User: The target is profilin-1, an actin-binding protein from Caenorhabditis elegans. The site of interest spans several strands and their neighboring helices and loops.

Target sequence: MSGWNAYIDTMTAAAPSIKRCAIVGAADGSVWARTEADNVFKASEEELKTFVALFNDVTQVPAKGADIEGVHYVVPRTEESLIFGKKENTGFFAVKTKSAVLIAVYEGPNEVAAQVRKAVESMQTYLNNAGY

Starting nanobody: EVQLVESGGGLVQPGGSLTLSCAASGFTFDDYALAWYRQAPGKKRELVAGISSGGSTTYMDSVKGRFTISRDNAKNSVYLQMNSLRAEDTAVYYCAAPLPPPYGYGFDYWGQGTLVTVSS

Co-folded model of the target and the binder:
């Protein structure tokens, strides 16, 4: 188990509704770790590069939406370091740290979304405090 | 070659204390965070505590107020003071340096672990 995979495991344990997640480099979208096997996080390198660049100006994202894993999401909410995307009964939270973007894709109602947000923000805080 | 060596584990009664130590080498210790993870039999590793390069700390909820992580940059060492130990704390404890690329393959930067057994 890699050290970066341990962070994947920590997030999925904290919010079991997370179906897929990844830690990617904020500068280029390179994959540092992701869910594998039956729950492979399937985003192309080109898609991830476009995705992480959304954090350069989060104010434009609600008008455009966001794409990850080939799925288009409506983005009802952004904050300086957070993008929330929604499609039907699924969604994602993405948060930016100093060096990385954490992406968690989940299924479920609004209560589930809050658990997912808390899990990724806890990890965001940890990684930022670690200098990542 | 990154190396992390844990020590200080043992058998302790509920309510007891232990101090775990981790000696690190092979990277610029001062620049990076260190963390303690634990793994109980049949369970996934979980983050216990982390400490940033600047000394900021983070703890899992179940250990807050009982465990304290610290670092000594002059000795390239990180410590976990464990107080008020409970049976649920029984696990192998691992020191980790979750370094980004080019180090960033994480798995090779775990020690062999030190066993903590909390039993009456």
């Amino acid at each position: 188990m890699s050290g970066w995979n341990a962070y994947i495991d920590t997030m999925t344990a904290a919010a079991p509704s997370i179906k897929r997640c990844a830690i990617v480099g904020a500068a280029d979208g390179s994959v540092w770790a992701r869910t594998e096997a039956d729950n492979v996080f399937k985003a192309s390198e080109e898609e991830l590069k476009t995705f992480v660049a959304l954090f350069n100006d989060v104010t434009q994202v609600p008008a455009k939406g966001a794409d990850i894993e080939g799925v288009h999401y409506v983005v009802p909410r952004t904050e300086e370091s957070l993008i929330f995307g929604k499609k039907e009964n699924t969604g994602f939270f993405a948060v930016k740290t100093k060096s990385a973007v954490l992406i968690a894709v989940y299924e479920g109602p609004n209560e589930v979304a809050a658990q997912v947000r808390k899990a990724v923000e806890s990890m965001q805080t940890y990684l930022n405090n670690a200098g990542y | 070659e990154v190396q992390l060596v844990e020590s200080g584990g043992g058998l302790v009664q509920p309510g007891g204390s232990l101090t775990l130590s981790c000696a690190a080498s092979g990277f610029t210790f001062d620049d990076y965070a260190l963390a303690w993870y634990r793994q109980a039999p049949g369970k996934k590793r979980e983050l216990v505590a982390g400490i940033s390069s600047g000394g900021s700390t983070t703890y899992m909820d179940s250990v807050k107020g009982r465990f304290t992580i610290s670092r000594d940059n002059a000795k390239n060492s990180v410590y976990l003071q464990m107080n008020s130990l409970r049976a649920e704390d029984t696990a192998v404890y691992y020191c980790a340096a979750p370094l980004p690329p080019p180090y960033g393959y994480g798995f090779d930067y775990w020690g062999q672990g030190t066993l903590v057994t909390v039993s009456s």

The first trial is Y to E at position 103, in the binder's CDR3, numbering each chain sequentially. What happens?

Advisor: All structures and binding effects here are computed, not measured. The starting nanobody has no reliable pose, so Y103 has no assignable partner. Predicted binding stays equally poor, and the charge alone does not settle the pose. The start remains the incumbent, our running best.

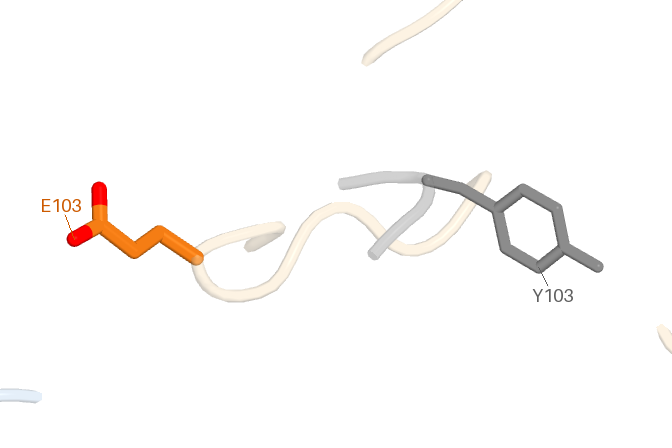
Y to E at position 103, old side chain gray and new orange, with no target residue (blue in other close-ups) near enough to draw. These views use one predicted model apiece and draw its polar contacts as dashes; some don't hold up in repeat predictions, and the text doesn't count them.

User: What about D to R at position 31 in CDR1, with T to V at position 58 in CDR2?

Advisor: Neither old residue has dependable contacts. There is no predicted gain or loss, and the binder is still unplaced.

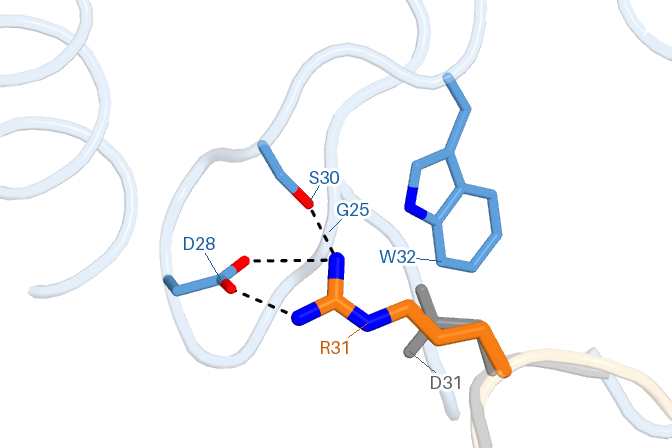
D to R at position 31, with target G25, D28, S30 and W32.

User: And A to V at position 33, S to L at position 52 and G to V at position 104?

Advisor: These small residues, one per CDR, have no known partners. Again the prediction is unchanged. The added hydrophobic bulk yields no trustworthy pose.

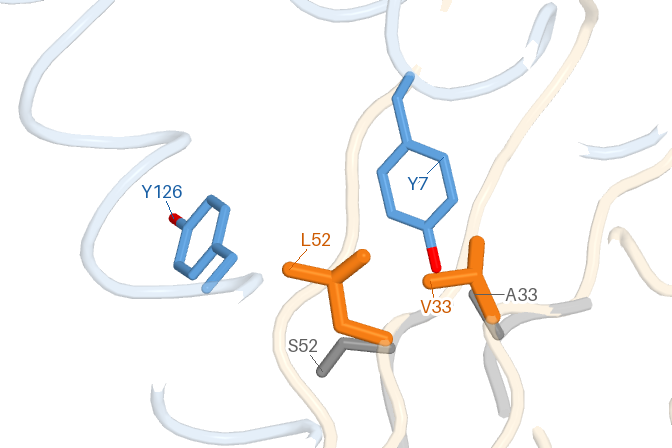
S to L at position 52 and A to V at position 33, with target Y7 and Y126.

User: T to V at position 58, with P to E at position 100 in CDR3?

Advisor: The old contacts are undefined. The variant fares as poorly as the start, with docking still uncertain, and is dropped.

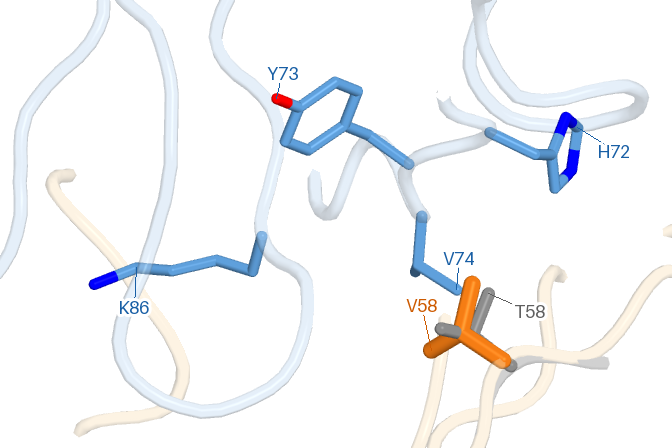
T to V at position 58, with target H72, Y73, V74 and K86.

User: L to V at position 99 alone?

Advisor: L99, in CDR3, has no established contact. This trial gives a predicted gain and becomes the incumbent. The pose remains unresolved, so contacts cannot explain why the smaller side chain helps.

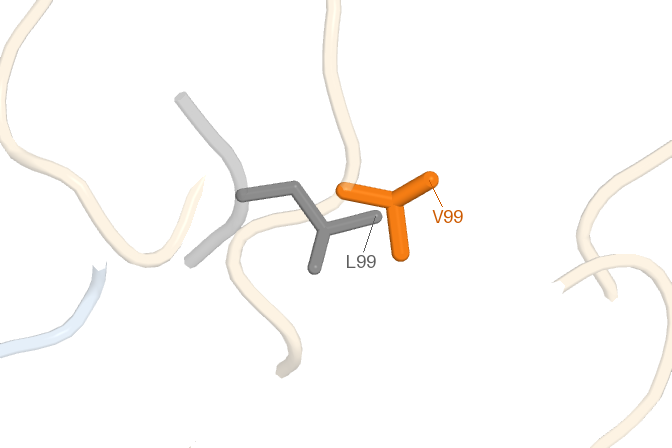
L to V at position 99, with no target residue close enough to draw.

User: Next, D to S at position 30 in CDR1, T to V at position 58 and V to L at position 99?

Advisor: None of the three has a settled partner. The result is a predicted loss, still without a credible pose. Undoing the helpful V99 plausibly contributes.

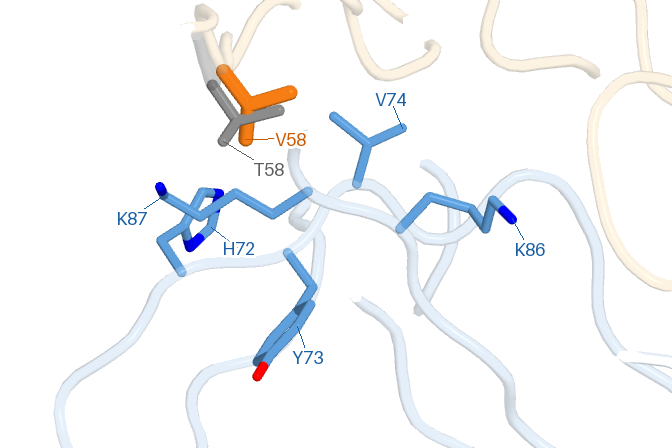
T to V at position 58, with target H72, Y73, V74, K86 and K87.

User: S to N at position 56 in CDR2, again with T to V at position 58 and V to L at position 99?

Advisor: S56 is as hard to place as the other two. Another predicted loss follows. No firm contacts emerge, and the restored leucine is again a suspect.

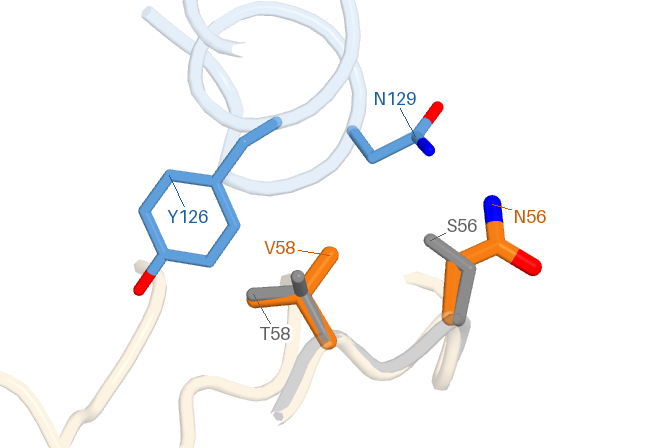
S to N at position 56 and T to V at position 58, with target Y126 and N129.

User: What does T to V at position 58 do by itself?

Advisor: T58 has no defined contact. Swapping its hydroxyl for a methyl probably brings a predicted loss, which the uncertain pose cannot explain. The incumbent keeps V99 as its only mutation.

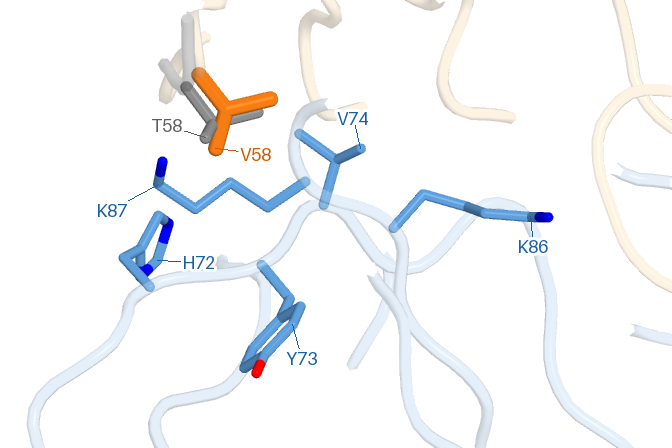
T to V at position 58, with target H72, Y73, V74, K86 and K87.

User: Now take D to R at position 30, S to D at position 56, T to V at position 58, V to K at position 99 and Y to E at position 103.

Advisor: None of the old residues has a reliable partner. Together the mutations produce a predicted gain, and all enter the incumbent.

A defined pose now appears. Binder D56 hydrogen-bonds to target H72, while V58 rests against target H72 and V74. Binder K99 and E103 each form a backbone hydrogen bond with target R77, and R30 has no persistent contact. A carboxylate plausibly suits the histidine, and valine the nonpolar surface beside it. Yet no mutation can take sole credit. Neither V58 nor E103 helps alone in earlier trials, so any benefit from them seems to depend on context.

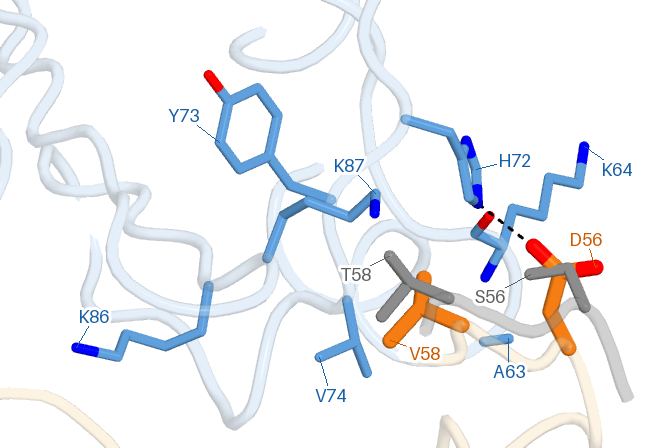
T to V at position 58 and S to D at position 56, with target residues including K64, H72 and V74.

User: R to D at position 30, E to S at position 103 and G to D at position 104?

Advisor: Binder R30 has no steady partner, but E103 and G104 make backbone hydrogen bonds with target R77 and R117, respectively. The predicted loss is large, and the pose becomes unreliable. Replacing glycine may disfavor the loop shape those bonds need, though that mutation is not isolated.

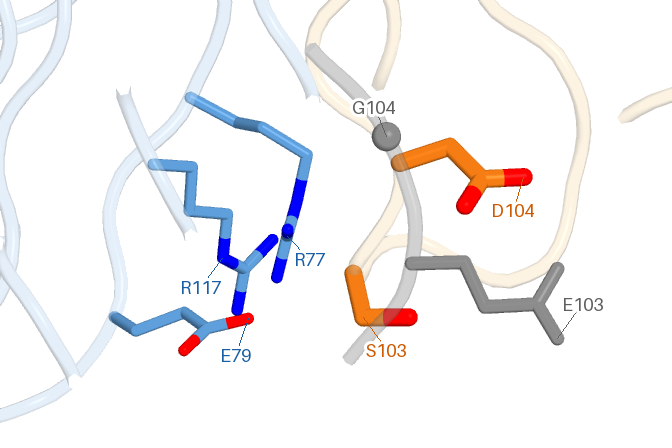
E to S at position 103 and G to D at position 104, with target R77, E79 and R117.

User: R to D at position 30, with T to I at position 57?

Advisor: Binder T57, in CDR2, only grazes target H72, and R30 holds nothing consistently. This pair gives a predicted loss, leaving no dependable pose. Either the charge reversal or the bulkier residue between binder D56 and V58 could be responsible.

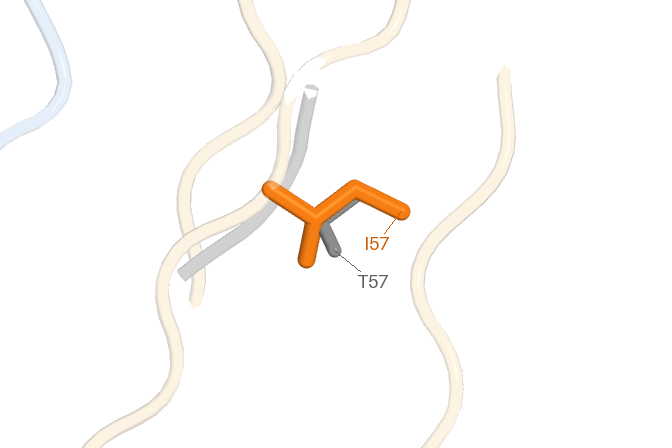
T to I at position 57, with no target residue near enough to show.

User: R to D at position 30, with P to T at position 102?

Advisor: Unlike R30, binder P102 engages the target, through a backbone hydrogen bond with its R117. A large predicted loss results, so the incumbent stands. The docking is again uncertain. Proline's rigidity may hold CDR3 in shape, but the mutation at position 30 clouds that inference.

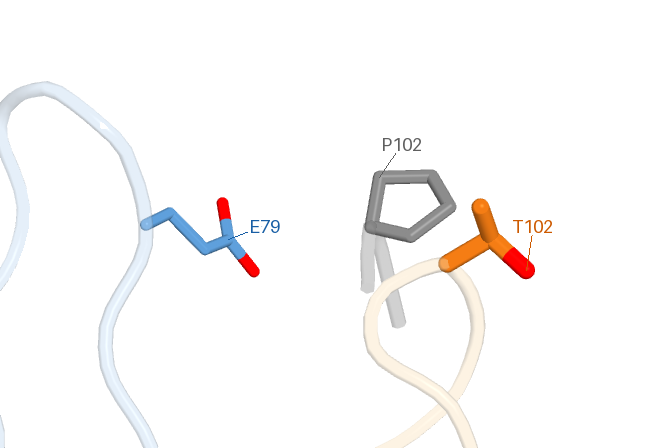
P to T at position 102, with target E79.

User: L to M at position 34, S to G at position 52 and P to E at position 100?

Advisor: Binder L34, in CDR1, has no lasting contact, S52 hydrogen-bonds to the backbone of target A63, and P100 brushes target R77. The trial delivers a large predicted gain, and all three mutations join the incumbent.

Binder M34 still lacks a partner, G52 lightly touches target P62 and V74, and E100 merely skims target R77. The added packing lies elsewhere: binder S53 against target P62, and binder D56 against target H72. Glycine may let CDR2 settle closer, outweighing the lost hydrogen bond, although the three effects cannot be separated.

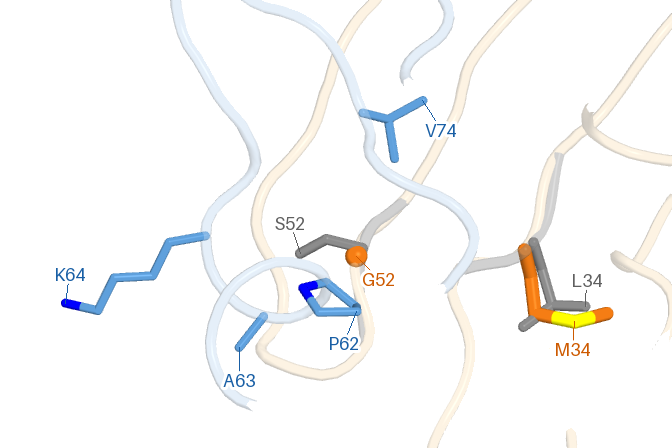
S to G at position 52 and L to M at position 34, with target P62, A63, K64 and V74.

User: S to T at position 53 and G to A at position 54?

Advisor: In CDR2, S53 lies against target P62 and hydrogen-bonds to the backbones of target P62 and A63, while G54 just reaches both. Predicted binding is about the same, so the incumbent stays. Binder T53 keeps serine's interactions, A54 packs against target A63, and D108 gains a hydrogen bond to target N110. The extra methyl groups seem tolerated, but more contacts need not mean a better design.

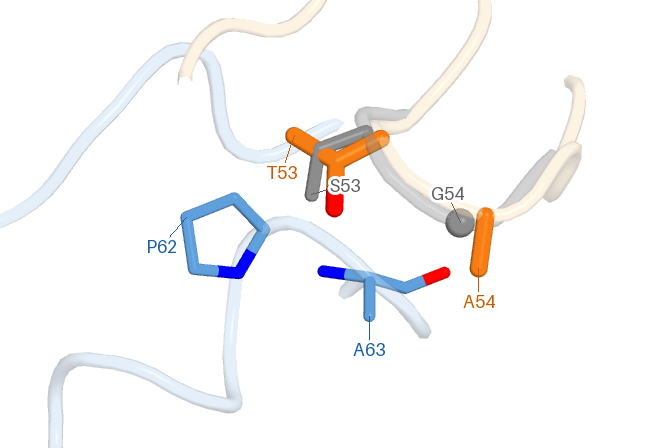
S to T at position 53 and G to A at position 54, with target P62 and A63.

User: R to D at position 30, M to L at position 34 and Y to S at position 109 in CDR3?

Advisor: None of these touches the target steadily. The outcome is a predicted loss. Their replacements also lack stable partners, so contacts do not explain it; loop support or overall charge might.

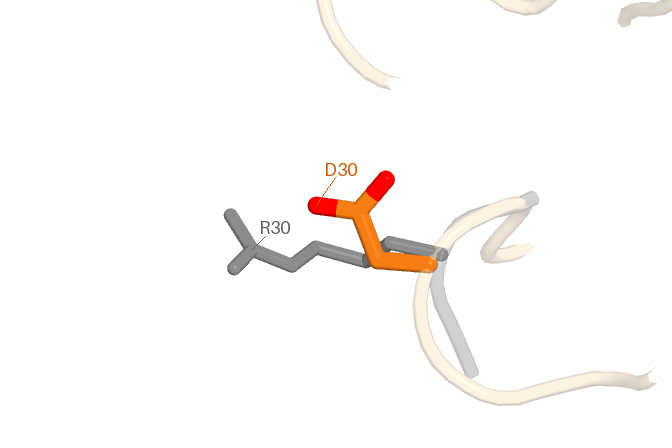
R to D at position 30, with no target residue within drawing range.

User: Which design is best overall?

Advisor: The incumbent from trial 13, with a large predicted gain over the start and a confidently modelled interface. It carries R30, M34, G52, D56, V58, K99, E100 and E103.

Final sequence: EVQLVESGGGLVQPGGSLTLSCAASGFTFRDYAMAWYRQAPGKKRELVAGIGSGGDTVYMDSVKGRFTISRDNAKNSVYLQMNSLRAEDTAVYYCAAPKEPPEGYGFDYWGQGTLVTVSS

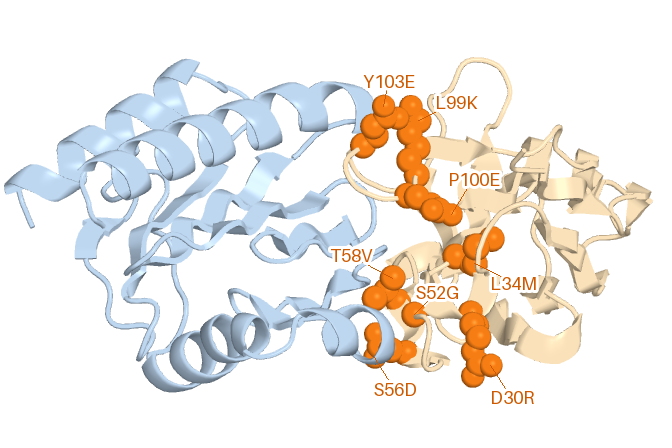
The whole final complex, target pale blue and binder pale orange, with side chains that differ from the start as orange spheres.

User: What does this target want from a binder?

Advisor: The predictions favor a close-fitting CDR2: glycine at 52, a small hydroxyl-bearing residue at 53 for target P62 and A63, aspartate at 56 for target H72, and valine at 58 against target H72, Y73 and V74. These preferences come from combinations of mutations.

In CDR3, they favor preserving backbone hydrogen bonds, from K99 and E103 to target R77 and from P102 and G104 to target R117, so loop shape may matter more than charge pairing. Aromatic residues supply packing: binder Y105 against target A113, A114 and R117, and binder F107 against target V74, P76 and K86. In CDR1, Y32 and A33 cover target R77 and P76. The framework contributes too, with L47 against target K86 to E88 and D61 in a salt bridge with target K87.

The predictions argue against replacing binder P102 or the E103 and G104 pair, and against restoring aspartate at position 30. Every trial with that reversal shows a predicted loss, though none tests it alone.